Reading the Interface Between an Antibody Fv and NifX

The starting design is an antibody Fv set against the nitrogen fixation protein NifX from a Nitrospinota bacterium. All structures and binding changes here are computed from predicted interfaces, and none is measured.

Target sequence: MRVAFATKDGVSVNDHFGWARDFLLYDVSADGTSKAGKITFDGGELDERGNDDKLSGKIDALAGCHIVYSEAIGGSAAARLTNRKILPMVARDERSITGILDMVKTALSGPTPPWLRKITQTSDPSRFDRFDEEDGD

Starting design: VH: EVQLQQSGPELEKPGASVKISCKASGYIFIFIDMNWVKQSNGKSLEWIGNIYPEDGETSYNQKFKGRATLTVDKSSSTAYMQLKSLTSEDSAVYYCARTSPLGFELGYWGQGTTLTVSS VL: DIQMTQSPASLSASVGETVTITCRASKNIKKYLAWYQQKQGKSPQLLVYNANKLAEGVPSRFSGSGSGTQFSLKINSLQPEDFGSYYCQHLDSDQITFGGGTKLEIK

Numbering runs sequentially along each chain. Binder residues are marked VH or VL, and unmarked residues belong to the target.

VH Ile28, VH Ile30 and VH Phe31 cover a patch around Thr82 and Leu87. In CDR-H2, VH Tyr52 rests against Trp115 and Lys118, VH Glu54 pairs with Lys85, and VH Asp55 and VH Glu57 pair with Lys118. CDR-H3 reaches Met89, Met103, Val104 and Trp115. VL Tyr32 lies along Gly110 and Pro111, and VL Asp94 forms a salt bridge with Arg117. Each mutant is compared with the template, the best design so far.

1. Problem: Valine stands in place of VH Tyr52, which contacts Trp115 and Lys118, and serine in place of VH Leu102, which contacts Met103, Val104 and Trp115. How does this pair look for binding? Solution: Poor; predicted binding deteriorates, and the template stays. No reliable pose emerges. Both swaps remove bulk beside Trp115, which may explain the loss, though their effects cannot be separated.

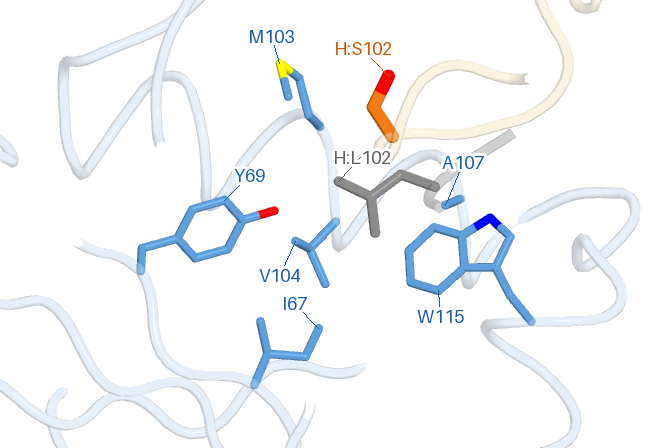
Serine in place of VH Leu102 near the target's Met103, Val104 and Trp115, with old side chains gray, new ones orange and target residues blue. Only one of the repeated predictions is pictured each time, with dashes for its possible hydrogen bonds; the text counts only contacts that most of the models share.

2. Problem: VL Leu91 only grazes Pro111. Would phenylalanine in its place strengthen the grip on the target? Solution: No, predicted binding stays roughly where it was, and the swap is dropped. The mutant's placement is uncertain, so there is no telling whether the ring reaches the proline.

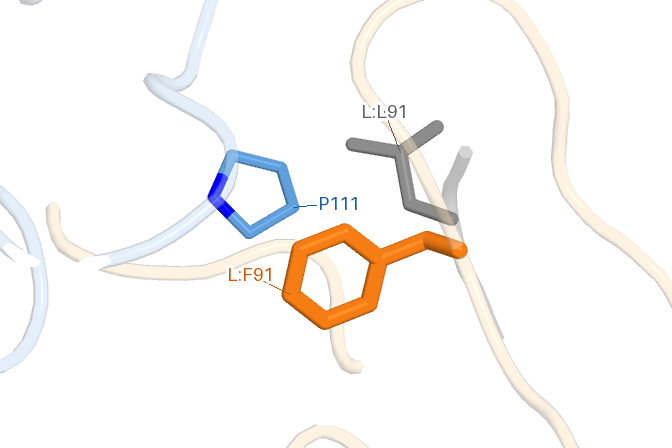
Phenylalanine in place of VL Leu91, beside Pro111.

3. Problem: VL Ser93 has no consistent contact with the target. Is asparagine in its place deleterious to binding? Solution: No; it is predicted to be advantageous, and this mutant becomes the template. The asparagine makes no lasting contact either, so the interface does not explain the gain.

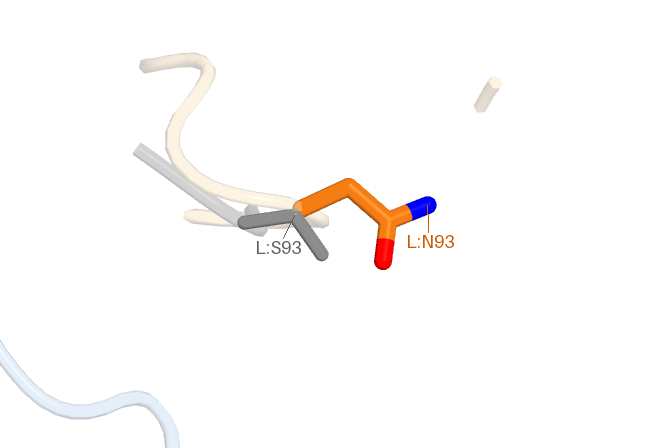
Asparagine in place of VL Ser93, with no target residue near enough to draw.

4. Problem: Glycine goes in place of VH Asp55, a salt-bridge partner of Lys118, and tyrosine in place of VL Lys31, which leans on Thr106. Is it correct to say that this mutant outperforms the template? Solution: Incorrect; it is predicted to underperform badly and is discarded. Its pose is unresolved. Glycine cannot pair with lysine and adds backbone flexibility, but the bulky tyrosine could also be responsible.

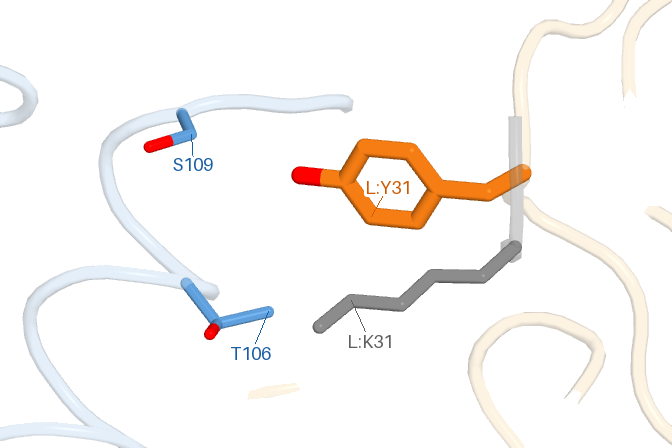
Tyrosine in place of VL Lys31, near Thr106 and Ser109.

5. Problem: This mutant has isoleucine in place of VH Glu57, proline in place of VH Leu102 and glycine in place of VL Asn50. The originals respectively pair with Lys118, nestle against Met103, Val104 and Trp115, and brush Thr106. Is it worth pursuing? Solution: No, it is predicted to bind far worse, and the template stands. The model cannot place it reliably. Losing a charge pair and constraining the CDR-H3 backbone are both plausible costs.

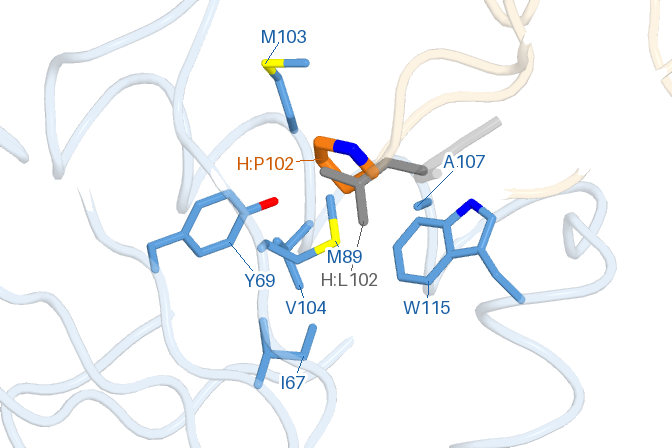
Proline in place of VH Leu102, near Met89, Met103, Val104 and Trp115.

6. Problem: VH Phe31 lies against Thr82 and Leu87. Does the binder lose affinity with tryptophan in its place? Solution: No, predicted affinity is preserved, though without a gain the phenylalanine stays. Tryptophan keeps those contacts and also reaches Lys85 and Ile119. The patch apparently accommodates a larger ring without rewarding it.

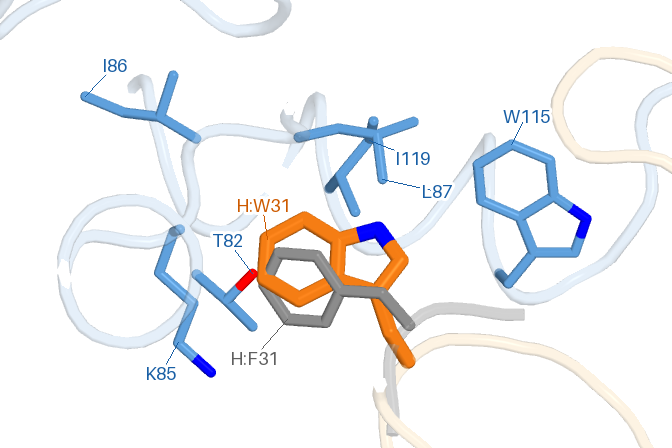
Tryptophan in place of VH Phe31, among Thr82, Lys85, Leu87 and Ile119.

7. Problem: VH Glu54 forms a salt bridge with Lys85. How does phenylalanine in its place look for binding? Solution: Unfavorable; predicted binding deteriorates, so the glutamate is retained. The mutant has no dependable pose. As this swap comes alone, it suggests that Lys85 is better served by a carboxylate than by an uncharged ring.

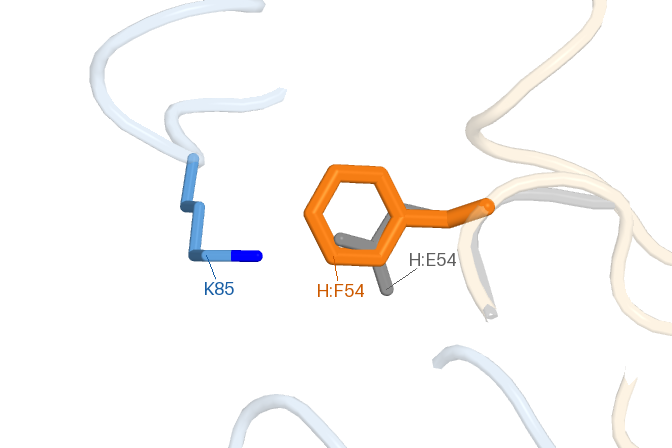
Phenylalanine in place of VH Glu54, overlaid on the template's pose beside Lys85.

8. Problem: VL Asn50 makes only glancing contact with Thr106. Would alanine in its place strengthen the grip? Solution: No, the modelled grip weakens, and the swap is set aside. The binding arrangement is uncertain, and so faint a contact hardly explains the loss. The asparagine may help shape its loop.

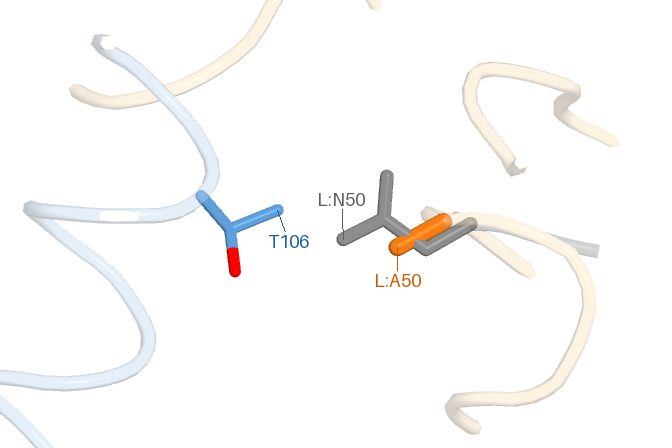
Alanine in place of VL Asn50, near Thr106.

9. Problem: On the other chain, VH Asn50 just reaches Pro114. Is glutamate in its place deleterious? Solution: No, it is predicted to be neutral, and the template is unchanged. The longer side chain settles against Pro114, but proline offers no charge partner, which may be why closer contact brings nothing.

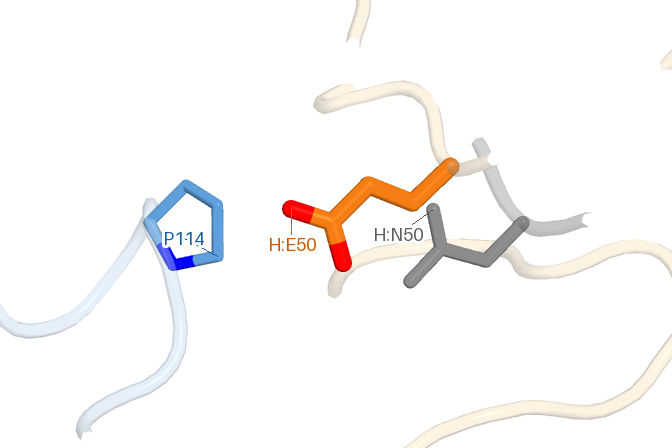
Glutamate in place of VH Asn50, beside Pro114.

10. Problem: Leucine stands in place of VH Pro101, which contacts Met89 and hydrogen-bonds through its backbone to Trp115. With it come proline in place of VH Phe104, which skims Pro111, and serine in place of VL Asp92, which has no regular contact. Is it correct to say that this mutant outperforms the template? Solution: Correct; it does so in the prediction, and all three swaps carry forward.

The pose shifts. VH Leu101 keeps the old interactions and adds nonpolar contact with Trp115, VH Pro104 fits against Pro111 and Thr112, and VL Ser92 brushes Pro111. VL Asn93 now hydrogen-bonds to Thr112's backbone and engages Arg117. Meanwhile VL Tyr32 leaves Thr106, and VH Glu57 loses its packing against Lys118. A closer fit along the target's proline-rich loop may outweigh these losses, but no single swap can take the credit.

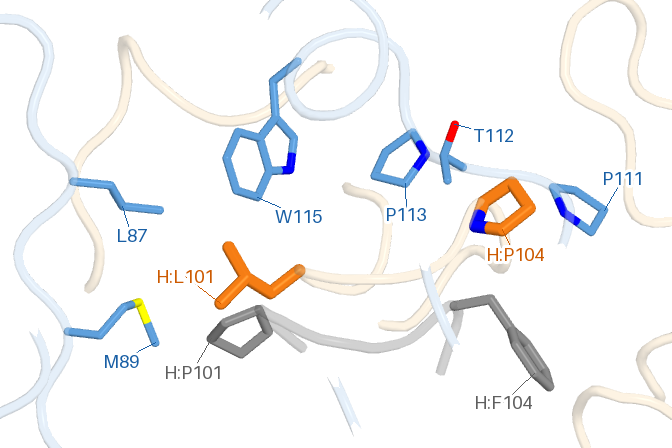
Leucine in place of VH Pro101 and proline in place of VH Phe104, near Met89, Pro111, Thr112 and Trp115.

11. Problem: Glutamine goes in place of VH Asp33, which touches Pro114 and hydrogen-bonds to Trp115's backbone, and alanine in place of VH Pro53, which has no stable contact. Is this mutant worth pursuing? Solution: Yes, it is predicted to bind far better and becomes the template. Glutamine keeps the Pro114 contact but not the hydrogen bond. VH Tyr27 now lies across Gly75, Ala78 and Ala79, while VH Leu101 loses its packing with Met89 and Trp115, and VH Leu102 leaves Met103. The benefit may be indirect, since small helical residues offer a ring an open surface.

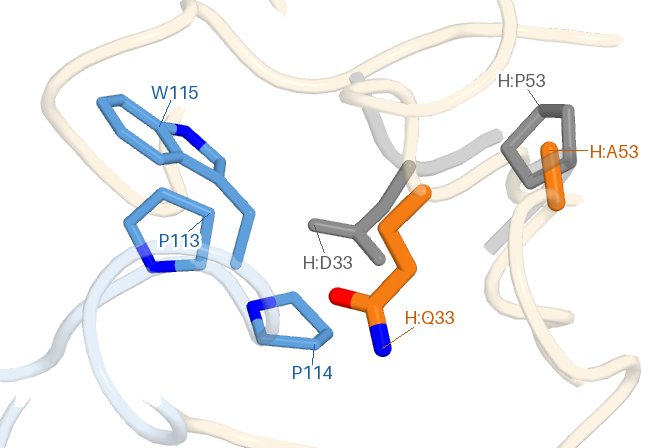
Glutamine in place of VH Asp33 and alanine in place of VH Pro53, with Pro113, Pro114 and Trp115.

12. Problem: VH Leu106 makes no sustained contact with the target. Does phenylalanine in its place cost affinity? Solution: No, computed affinity holds about level, and the leucine stays. The ring also remains clear of the target, consistent with the lack of effect.

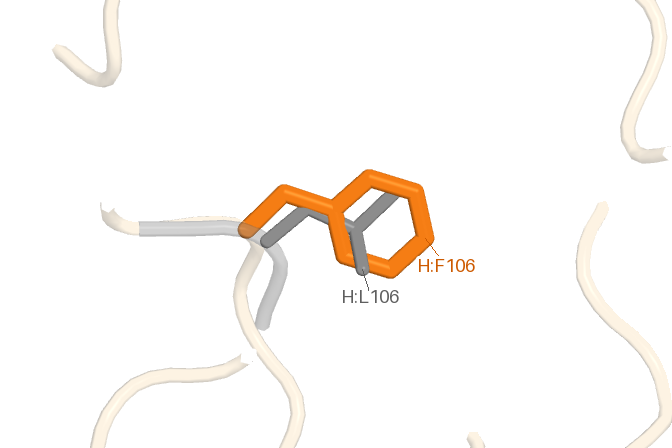
Phenylalanine in place of VH Leu106, with no target residue within drawing range.

13. Problem: VH Gly107 likewise lacks a regular contact. How does aspartate in its place look for binding? Solution: Promising; predicted binding improves, making this the new template. The aspartate finds no partner on the target, but VH Ile28 gains contact with Leu87 and Pro88, and VH Leu102 with Ala107. Replacing a flexible glycine may steady CDR-H3 and adjust how the Fv sits.

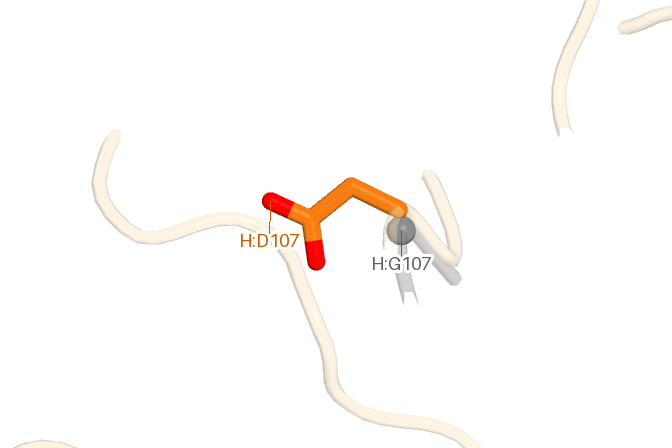
Aspartate in place of VH Gly107, with no target residue close enough to show.

14. Problem: Valine stands in place of VH Thr99 and leucine in place of VH Ser100, both originals grazing Pro113. Valine also stands in place of VL Asn93, which hydrogen-bonds to Thr112's backbone. Would these swaps strengthen the grip? Solution: No, the predicted grip weakens sharply, and none is kept. VH Val99 meets Pro114, VH Leu100 makes a backbone hydrogen bond to Trp115, and contacts with Met89 and Met103 return. However, VL Val93 makes no lasting contact, and VH Ile28 and VH Leu101 both leave Leu87. The added nonpolar contacts seem a poor trade for these losses.

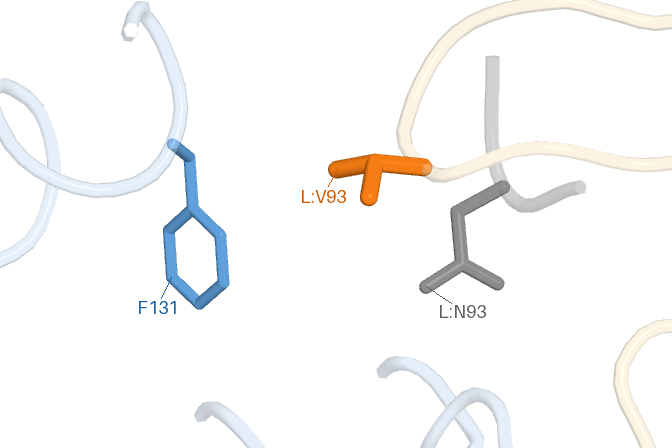
Valine in place of VL Asn93 near Phe131, with the earlier binder overlaid on the new pose.

15. Problem: Valine goes in place of VH Tyr27, which covers Gly75, Ala78 and Ala79, and aspartate in place of VH Phe31, which contacts Thr82, Lys85, Ile86, Leu87 and Trp115. Tryptophan goes in place of VH Gly103, which skirts Pro111 and Pro113. Is the combination deleterious? Solution: Yes, severely so in the prediction, and the template remains. No credible pose is found. Lost aromatic cover, a charge on a largely nonpolar patch and crowding by tryptophan could each contribute.

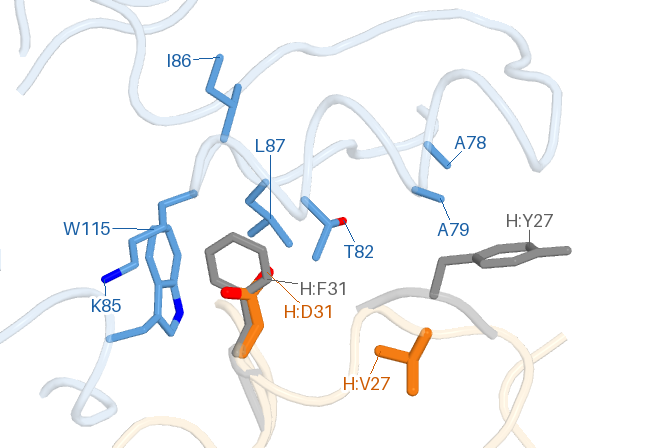
Aspartate in place of VH Phe31 and valine in place of VH Tyr27, overlaid on the template's pose near Ala78, Thr82, Leu87 and Trp115.

16. Problem: Lysine stands in place of VH Ser100, at the fringe of Pro113, and arginine in place of VH Leu101, which contacts Leu87 and makes a backbone hydrogen bond to Trp115. Is it correct to say that this mutant outperforms the template? Solution: Incorrect; it is predicted to underperform and is dropped. The old contacts survive, the arginine adds Met89, and VL Asn93 gains Pro111. Contacts alone do not explain the decline, though positive charges may be costly in these nonpolar surroundings.

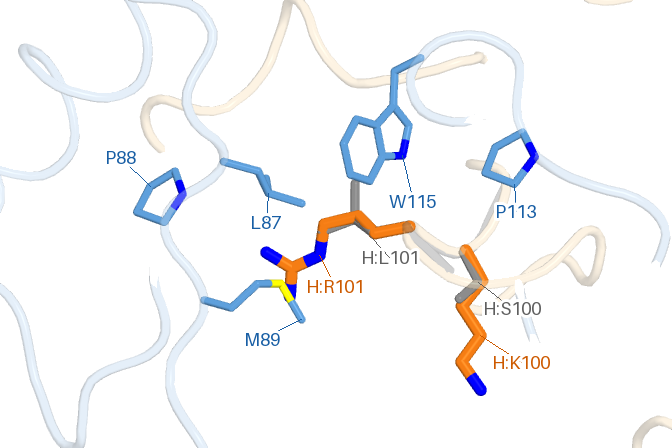
Lysine in place of VH Ser100 and arginine in place of VH Leu101, near Leu87, Met89, Pro113 and Trp115.

17. Problem: Proline goes in place of VH Tyr52, now against Pro114, Trp115 and Lys118, and serine in place of VH Leu102, now against Ala107. Arginine goes in place of VL Lys31, by now without a consistent contact. Is this mutant worth pursuing? Solution: No, it is predicted to bind far worse, and the template is kept. Its placement is unreliable. As in the first mutant, losing the tyrosine and leucine together probably strips away useful nonpolar surface.

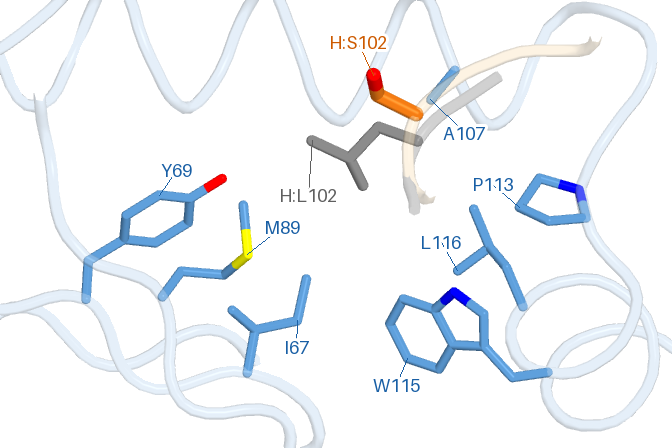
Serine in place of VH Leu102, overlaid on the template's pose near Met89, Ala107 and Trp115.

The best design overall is mutant 13, predicted to bind far better than the start and modelled with a confident interface. It carries VH Gln33, VH Ala53, VH Leu101, VH Pro104, VH Asp107, VL Ser92 and VL Asn93.

Final design: VH: EVQLQQSGPELEKPGASVKISCKASGYIFIFIQMNWVKQSNGKSLEWIGNIYAEDGETSYNQKFKGRATLTVDKSSSTAYMQLKSLTSEDSAVYYCARTSLLGPELDYWGQGTTLTVSS VL: DIQMTQSPASLSASVGETVTITCRASKNIKKYLAWYQQKQGKSPQLLVYNANKLAEGVPSRFSGSGSGTQFSLKINSLQPEDFGSYYCQHLSNDQITFGGGTKLEIK

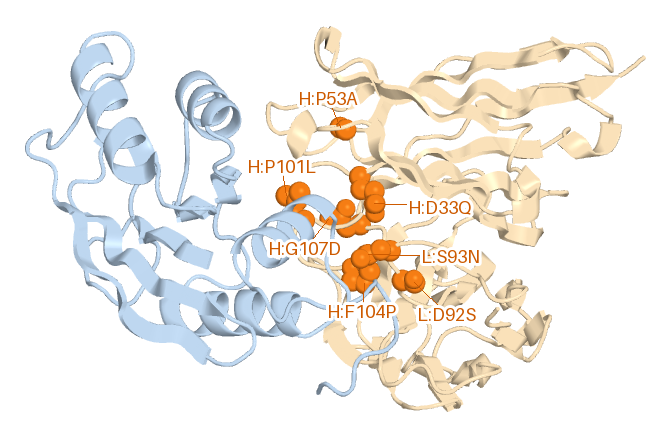
The final complex, with the target pale blue, the binder pale orange and side chains that differ from the start as orange spheres.

For this target, the predictions favor nonpolar cover with acidic residues alongside. Aromatic VH Tyr27 lies over the helix from Gly75 to Thr82, while VH Ile28, VH Phe31 and VH Leu101 surround Leu87. Tryptophan serves about as well as phenylalanine at VH position 31. VH Tyr52 covers Pro114 and Trp115, and VH Leu102 meets Ala107. Acids at VH positions 54, 55 and 57 answer Lys85, Arg117 and Lys118, with the clearest evidence for VH Glu54.

Along the proline-rich loop, the favored design sets VH Pro104 against Pro111, VH Gln33 against Pro114 and polar VL Asn93 at Thr112's backbone. Indirect effects also count, as the preference for aspartate over glycine at VH position 107 suggests.

The predictions disfavor removing the CDR-H2 acids, trimming VL Asn50, giving up the aromatic and leucine cover, or putting positive charges at VH positions 100 and 101. Most of these warnings rest on combined swaps or uncertain poses, so they apply more firmly to the combinations than to any one residue.